# A nanobody against rubrerythrin

The target was rubrerythrin from Peptococcus: MLQDFEQVLCRGLVDELKSAEAFIAMAQEISAFDIKIRFISYAQEELSHANFLAGMLGRQVPDFNCRAIHRPPDFSEGIMAFMVTYLAEEEAAVFYYETLLHMVDSEAEKLILKRIRDEEAAHYEDILEIVQSHADELMEADHA

The starting nanobody, numbered sequentially along its chain: EVQLVESGGGLVQAGGSLRLSCVASGITYFDLAKAWYRQPPGNERDWVATILRGPPFYADSVKGRFTVSRDNAKNTLYLQMNSLEPEDTATYYCWDVLSRIWGQGTLVTVSS

Backbone model:
């Protein structure tokens, strides 16, 4: 039965599209050019992940529909607060792909899923560094 | 809202057995993908097993010793651990793949 695997793939596809939207939105808000370029690159990676998952899902269910209620990124508490919350989403993506790669038989698919997992881990580490650097800057400003 | 609560951890001698439970609440479709992970002291979380409606998957290090199962009527996931080794010492977590929710963990200590 394909229902479990379909739902796992579908959840991932929806989350990757939301992640691409989040990186685009963060890139629009951030003035630091080097960070903006990195987030644009991460949005491209998330779309590539979505495309791969969509391909896997389409082979299982040709007429699939993974629609979800659209909720745009919410920066009302500030972009740093959003980034802190978003760390949990990146960490969840790492474990999602770790779990998923054990559910496929194809060695080619396993290699791609391992690469995607590693890309999500890199996103986590980079966002964590940005959040920590912002906190450090605030502490330095208080002493100045 | 999904919540997962692990239990059944404790101190056990090498070669012994232990059964962990993970009780789920707020899940509409409990019988979908669930996983066990473990975090040894001072290390990262490692994948242990995944259960679907089909046959489960196991990490090589636990294959033949651990068995994952579930009782859909009780919304409970189980991990039966046999022939325990000191290297199995870790906090064990259940993970709901679809909601991406972790339990709080249960500590298993295997003494030599």
């Amino acid at each position: 039965m394909l229902q479990d695997f379909e739902q796992v793939l579908c959840r991932g596809l929806v989350d990757e599209l939301k992640s691409a939207e989040a990186f685009i939105a963060m890139a629009q808000e951030i003035s630091a050019f080097d960070i903006k370029i990195r987030f644009i690159s991460y949005a491209q990676e998330e779309l590539s992940h979505a495309n791969f998952l969509a391909g896997m899902l389409g082979r299982q269910v040709p007429d699939f529909n993974c629609r979800a209620i659209h909720r745009p990124p919410d920066f009302s508490e500030g972009i740093m607060a959003f980034m802190v919350t978003y760390l949990a989403e990146e960490e969840a993506a790492v474990f999602y792909y770790e779990t998923l790669l054990h559910m496929v038989d194809s060695e080619a698919e396993k290699l791609i899923l391992k690469r995607i997992r590693d890309e999500e881990a890199a996103h986590y580490e980079d966002i964590l560094e940005i959040v920590q650097s912002h906190a450090d800057e605030l502490m330095e400003a208080d002493h100045a | 809202e999904v919540q997962l609560v692990e239990s059944g951890g404790g101190l056990v001698q090498a070669g012994g057995s232990l059964r962990l439970s993970c009780v789920a609440s707020g899940i509409t479709y409990f019988d979908l993908a669930k996983a066990w992970y473990r975090q040894p002291p001072g290390n990262e979380r490692d994948w242990v097993a995944t259960i679907l409606r089909g046959p489960p998957f196991y990490a090589d290090s636990v294959k033949g010793r651990f068995t994952v199962s579930r009782d859909n009527a009780k919304n409970t996931l189980y991990l039966q651990m046999n022939s325990l080794e000191p290297e199995d010492t870790a906090t064990y977590y259940c993970w709901d793949v679809l909601s991406r929710i972790w339990g709080q963990g249960t500590l298993v200590t295997v003494s030599s």

All structures and outcomes here were predicted by computer, and none was measured.

## The binder loops and the target helices

With the starting design as the reference, F57->L + L98->E was expected to be a weaker binder. In CDR2, F57 had rested on target M103, while L98 in CDR3 had lain against target Q7 and V8, its backbone hydrogen-bonded to R11. The mutant found no reliable pose. A charge beside V8 may have been costly, but so may the loss of the ring.

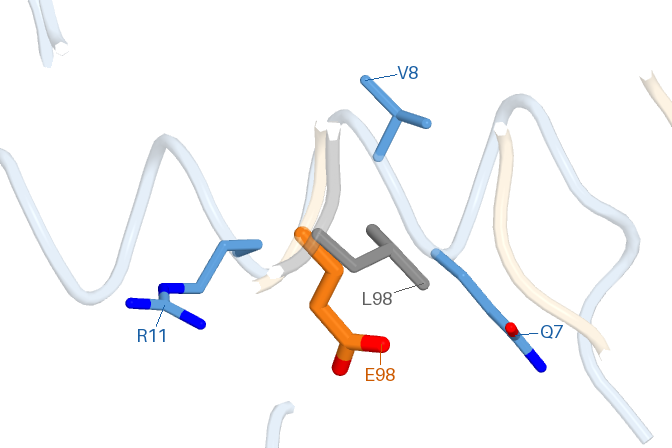
L98->E near target Q7, V8 and R11, with the old side chain gray, the new one orange and target residues blue. Throughout, dashed lines are the polar contacts of just the one model drawn; the description keeps to bonds found in a majority of the models.

The CDR3 mutation W95->T gave a mutant expected to be a much weaker binder. The tryptophan had covered target A92 and F95, and without it the model could not place the nanobody with confidence. Threonine was probably too small to cover this nonpolar surface.

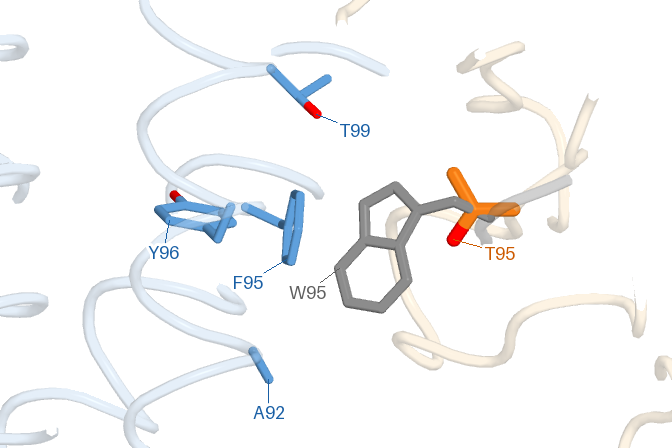
W95->T with target A92, F95, Y96 and T99.

A much weaker binder was also predicted for D31->E + T50->V. In CDR1, D31 had only grazed target D4, whereas T50 in CDR2 had sat against target T99 and M103. Valine resembles threonine in shape but lacks its hydroxyl. With no dependable pose, the loss could not be traced to either mutation.

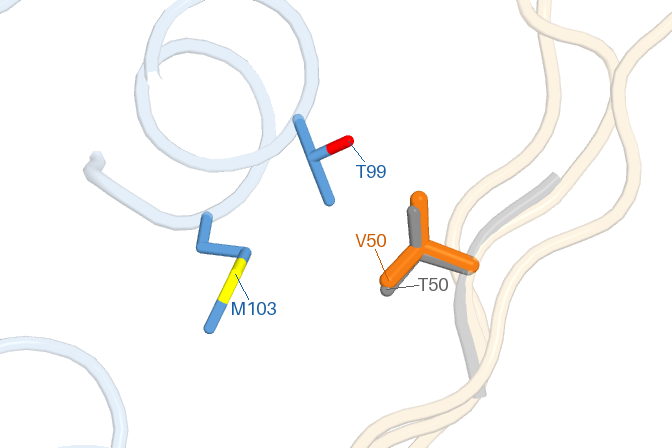
T50->V near target T99 and M103, with the mutant laid onto the earlier pose.

F57->Y was expected to be a much stronger binder and became the reference. Both rings lay against target M103, a typical pairing of an aromatic face with methionine. The added hydroxyl may have suited a partly exposed site, but no new contact accounted for so large a gain.

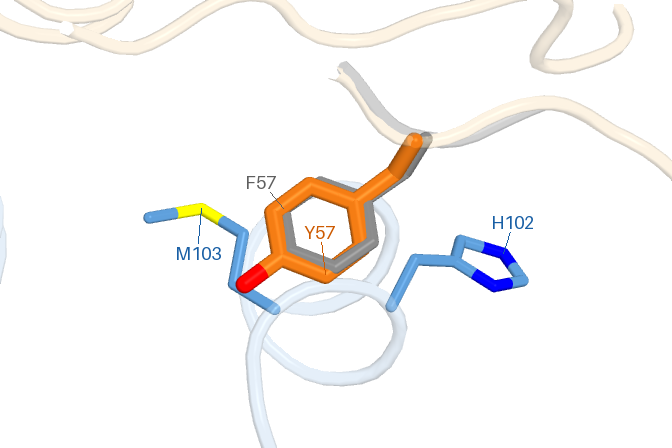
F57->Y beside target H102 and M103.

## CDR3 and the surface around target R11

For P55->G + L98->F, the prediction was a weaker binder. Position 55 in CDR2 made no lasting target contact with either residue. The nanobody adopted a different pose, in which F98 kept the backbone hydrogen bond to target R11 but lay against A92, F95 and Y96 in place of Q7 and V8. Either mutation could have prompted the shift.

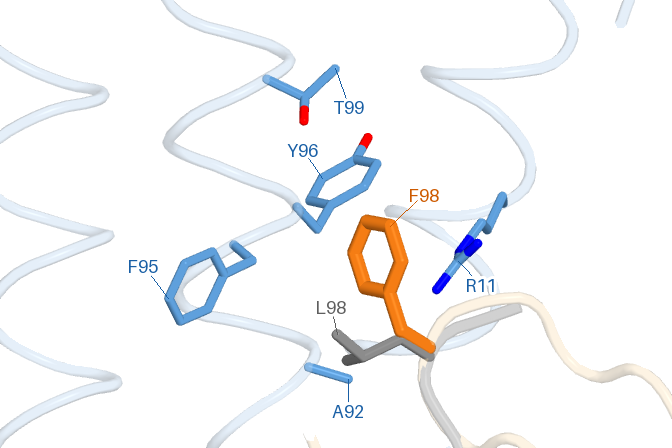
L98->F with target R11, A92, F95 and Y96, the old binder laid onto the new pose.

A35->D + R100->V was expected to be a far weaker binder. A35 in CDR1 had just brushed target T99. R100 in CDR3 had formed a salt bridge with target D15 and lain along R11, A92 and Y96, despite sharing R11's positive charge. No convincing pose remained. Losing the salt bridge and burying a new carboxylate were both plausible causes.

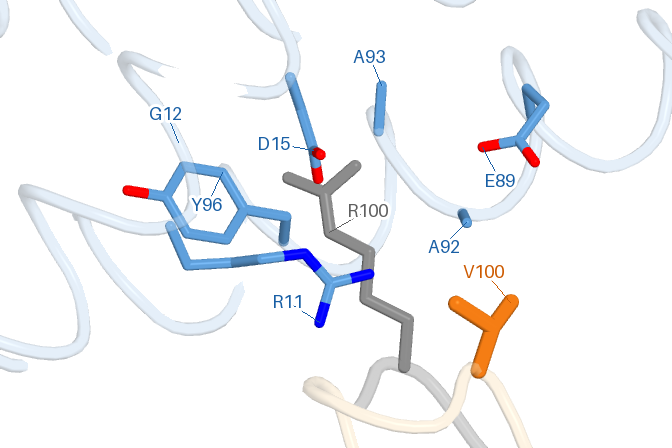
R100->V among target R11, D15, A92 and Y96.

On its own, L98->Y yielded a mutant expected to be a weaker binder. The tyrosine kept the backbone hydrogen bond and leaned on target R11, but gave up leucine's contacts with Q7 and V8. Binder R100 lost its packing against R11. Binder W95 gained a hydrogen bond to target T99 and V97 came to rest on it, apparently too little compensation in this setting.

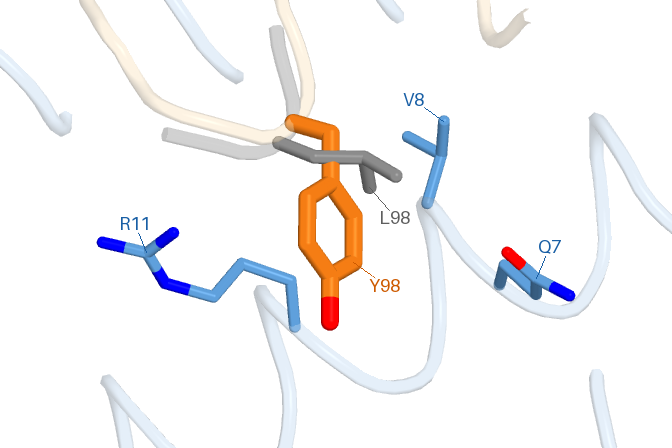
L98->Y beside target Q7, V8 and R11.

The pair Y57->F + L98->F was predicted to be a much weaker binder. F57 still met target M103, and F98 traded target Q7 and V8 for R11, keeping its backbone bond. Undoing the favorable tyrosine at 57 probably explained much of the decline, although F98 may have added to it.

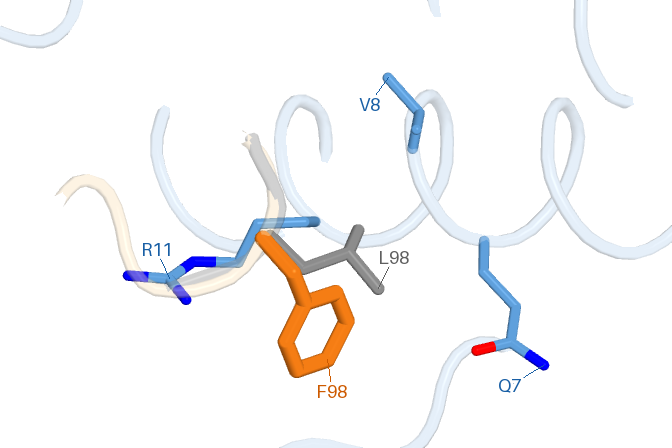
L98->F near target Q7, V8 and R11.

## CDR2 between target D4 and M103

L52->F + R53->N, both in CDR2, was expected to be a much weaker binder. In the reference, L52 bridged target D4 and M103, while R53 lay against D4 and hydrogen-bonded to it through its own backbone. The mutant could not be placed reliably. A rigid ring may have fitted poorly at 52, though that mutation was not tested alone.

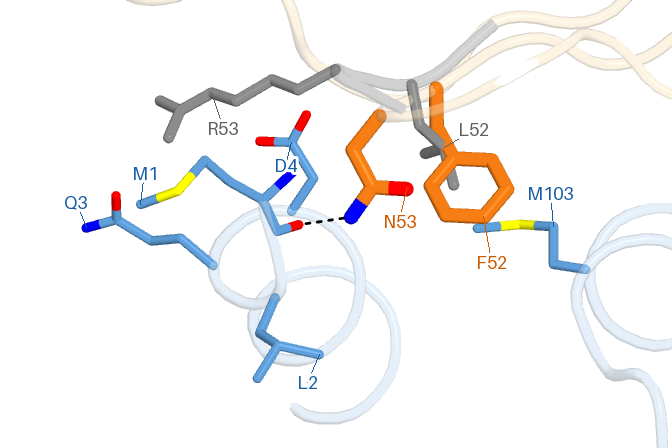
L52->F + R53->N near target Q3, D4 and M103.

Predicted binding was about unchanged by A33->S + L52->I, so the reference stayed. Serine at 33 in CDR1 skimmed target D4 and V8 as alanine had, and isoleucine preserved leucine's contacts with D4 and M103. These conservative mutations seemed to offer the target much the same surface.

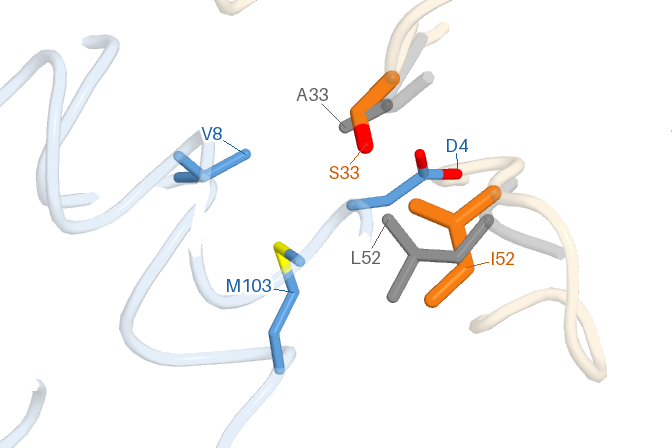
A33->S + L52->I with target D4, V8 and M103.

L52->G + Y57->S was likewise expected to bind about as well as the reference, and was not kept. Both positions lost contact with target M103, and G52 scarcely reached D4, but S57 hydrogen-bonded to the backbone of target H102. Binder A33 moved against M103, and W95 and V97 engaged target T99, while L98 left V8. These new contacts may have offset the removal of two large side chains.

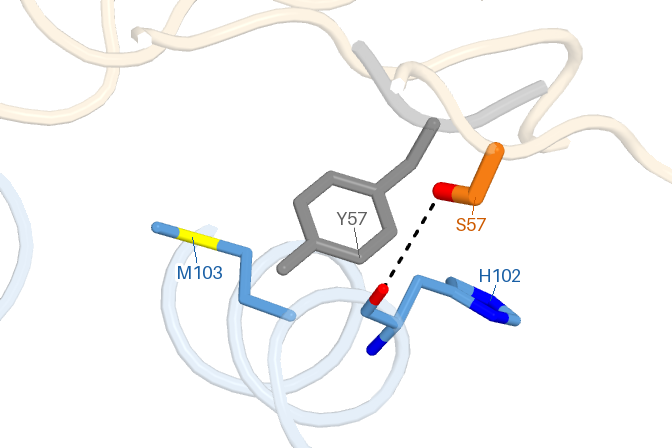
Y57->S beside target H102 and M103.

With L52->R + L98->Y, the mutant was expected to be a stronger binder, and it became the reference. R52 replaced leucine's packing with a hydrogen bond to the backbone of target M103. Y98 lay against target Q7 and R11, retaining the backbone bond. Binder A33 reached M103, W95 hydrogen-bonded to target T99, and V97 shifted from target V8 to T99. Since L98->Y alone had been unfavorable, the gain probably came from the arginine or from the two mutations acting together.

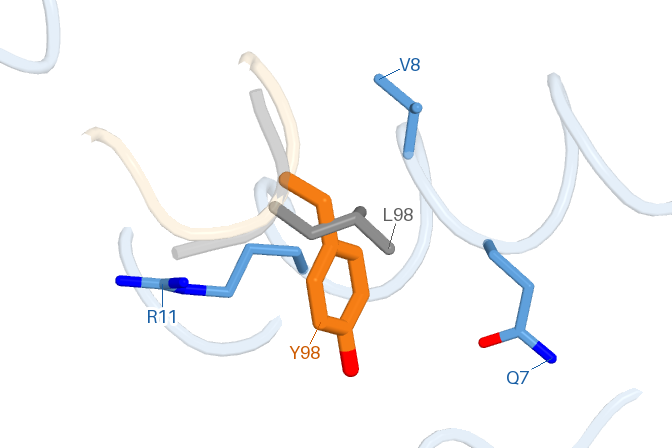
L98->Y with target Q7, V8 and R11.

R53->N + P55->G was predicted to be a stronger binder and was carried forward as the reference. N53 kept both the backbone hydrogen bond and the close contact with target D4, while G55, like proline, had no steady partner. Binder R52 now also rested on target F5. A more flexible loop may have let it settle there, but the two contributions could not be separated. Each mutation had earlier appeared in an unfavorable pair, a reminder that a pair's outcome does not judge its members.

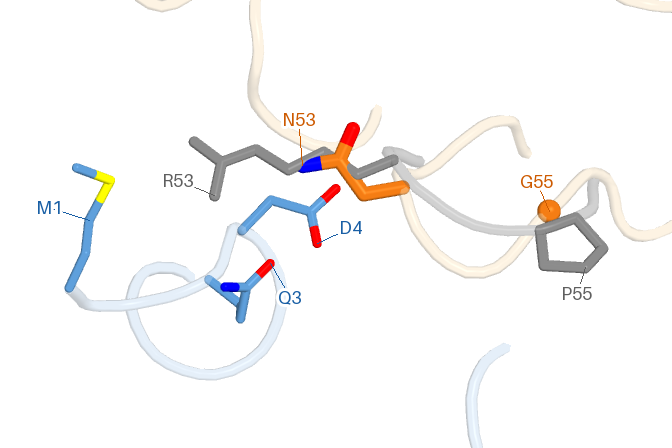
R53->N + P55->G near target M1, Q3 and D4.

## The contacts around target D4, Q7 and M103

A weaker binder was expected from N53->T + Y98->L. T53 kept the backbone bond to target D4 and exchanged asparagine's packing for a further hydrogen bond. L98 met target Q7 and R11 as tyrosine had. The contacts did not clearly explain the loss, and an added hydrogen bond was no guarantee of a predicted gain.

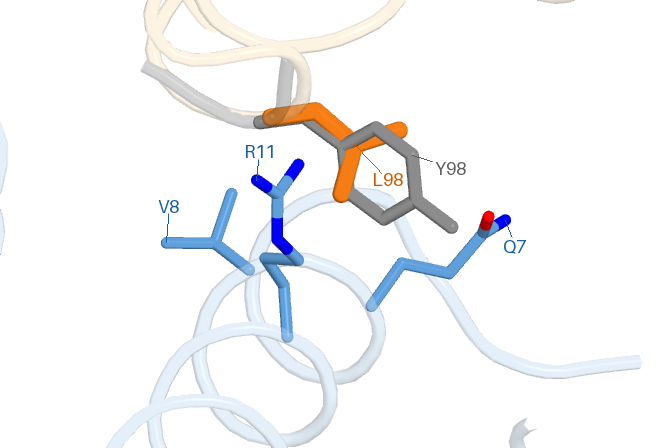
Y98->L beside target Q7, V8 and R11.

A33->S + S99->Q was expected to be neither a stronger nor a weaker binder, leaving the reference in place. S33 gave up alanine's contact with target M103 and hydrogen-bonded to D4 through both backbone and side chain, perhaps an even exchange. In CDR3, Q99 remained as marginal to target R11 as serine had been.

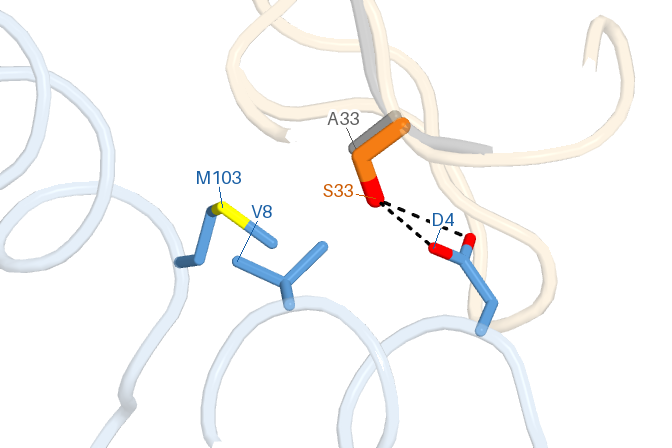
A33->S with target D4, V8 and M103.

The mutant R52->L + Y57->F was expected to be a much weaker binder. Both new residues touched target M103, but arginine's hydrogen bond to its backbone and the contact with F5 disappeared. Binder A33, N53 and W95 also lost their packing against target M103, D4 and T99, respectively. The interface appeared to loosen well beyond the mutated positions.

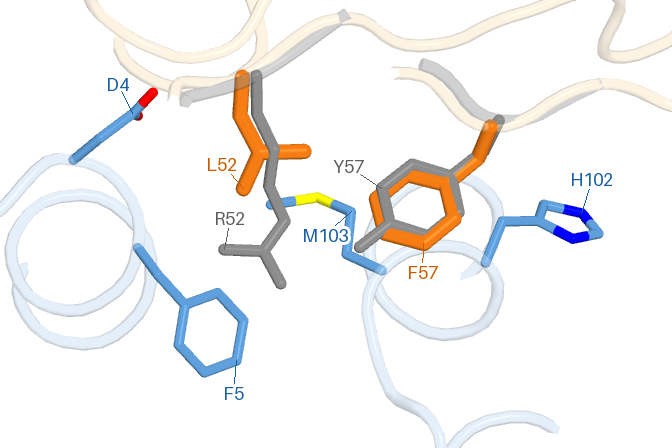
R52->L + Y57->F near target D4, F5, H102 and M103.

For R52->L + Y98->F, a weaker binder was predicted. L52 lay against target D4, F5 and M103 but could not supply arginine's hydrogen bond. F98 reproduced tyrosine's contacts with target Q7 and R11. The missing bond at 52 was therefore the likelier cause, though the lost hydroxyl at 98 could not be ruled out.

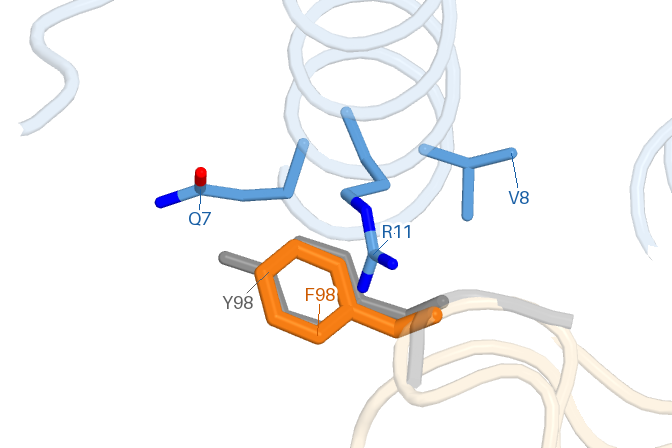
Y98->F beside target Q7, V8 and R11.

R52->L + N53->R was expected to be a far weaker binder. The pose changed, taking these residues away from target D4, F5 and M103. L52 instead lay against target L87 and A88, and R53 formed a salt bridge with E91. That new ion pair apparently did not make up for the original contacts.

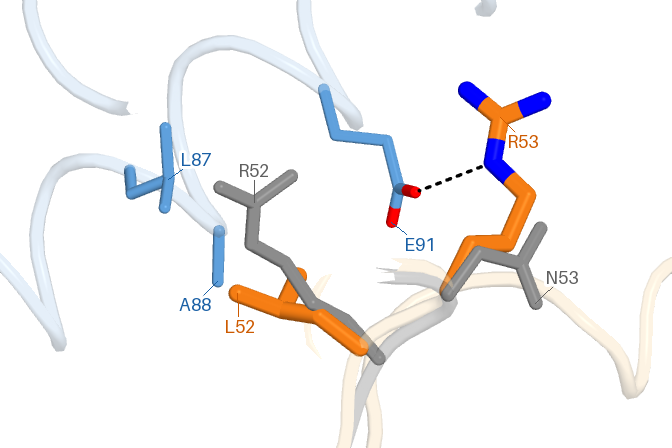
R52->L + N53->R with target L87, A88 and E91, the old binder laid onto the new pose.

## The whole interface

The best design carried L52->R + R53->N + P55->G + F57->Y + L98->Y. It was expected to be a much stronger binder than the starting nanobody, and its interface was modelled with confidence.

Its sequence was: EVQLVESGGGLVQAGGSLRLSCVASGITYFDLAKAWYRQPPGNERDWVATIRNGGPYYADSVKGRFTVSRDNAKNTLYLQMNSLEPEDTATYYCWDVYSRIWGQGTLVTVSS

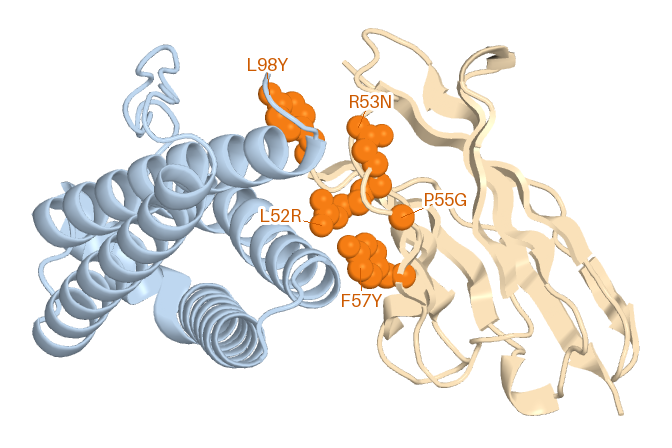
The final complex, with the target pale blue, the binder pale orange and the side chains that differ from the start as orange spheres.

The predictions favored large, mostly aromatic side chains over the helical surface formed by target A92, F95 and T99. Binder W95 was the clearest case, since replacing it with threonine alone brought a large predicted loss. Framework residues Y37, R45 and W102 also gathered around F95, with W47 on target H102 and V97 on Y96 and T99, although none of these was varied.

Around target M103, the predictions favored tyrosine over phenylalanine at binder position 57, and arginine at 52, where it could reach the target backbone. Small residues at both positions were tolerated together, without a gain. Beside target D4, N53 paired with G55 was preferred, and the hydrogen bond from the backbone at 53 was retained. Near target R11, position 98 also bonded through its backbone, and tyrosine there was part of a gain only alongside R52. R100 supplied the positive partner for target D15.

The predictions argued against shrinking W95, returning to phenylalanine at 57, or restoring leucine at 52 once Y98 was present. Acidic residues at 31 (glutamate), 35 or 98, valine at 50 or 100, and phenylalanine at 52 all appeared in mutants with no reliable pose, but each came with another mutation, so they remained reasons for caution rather than established causes.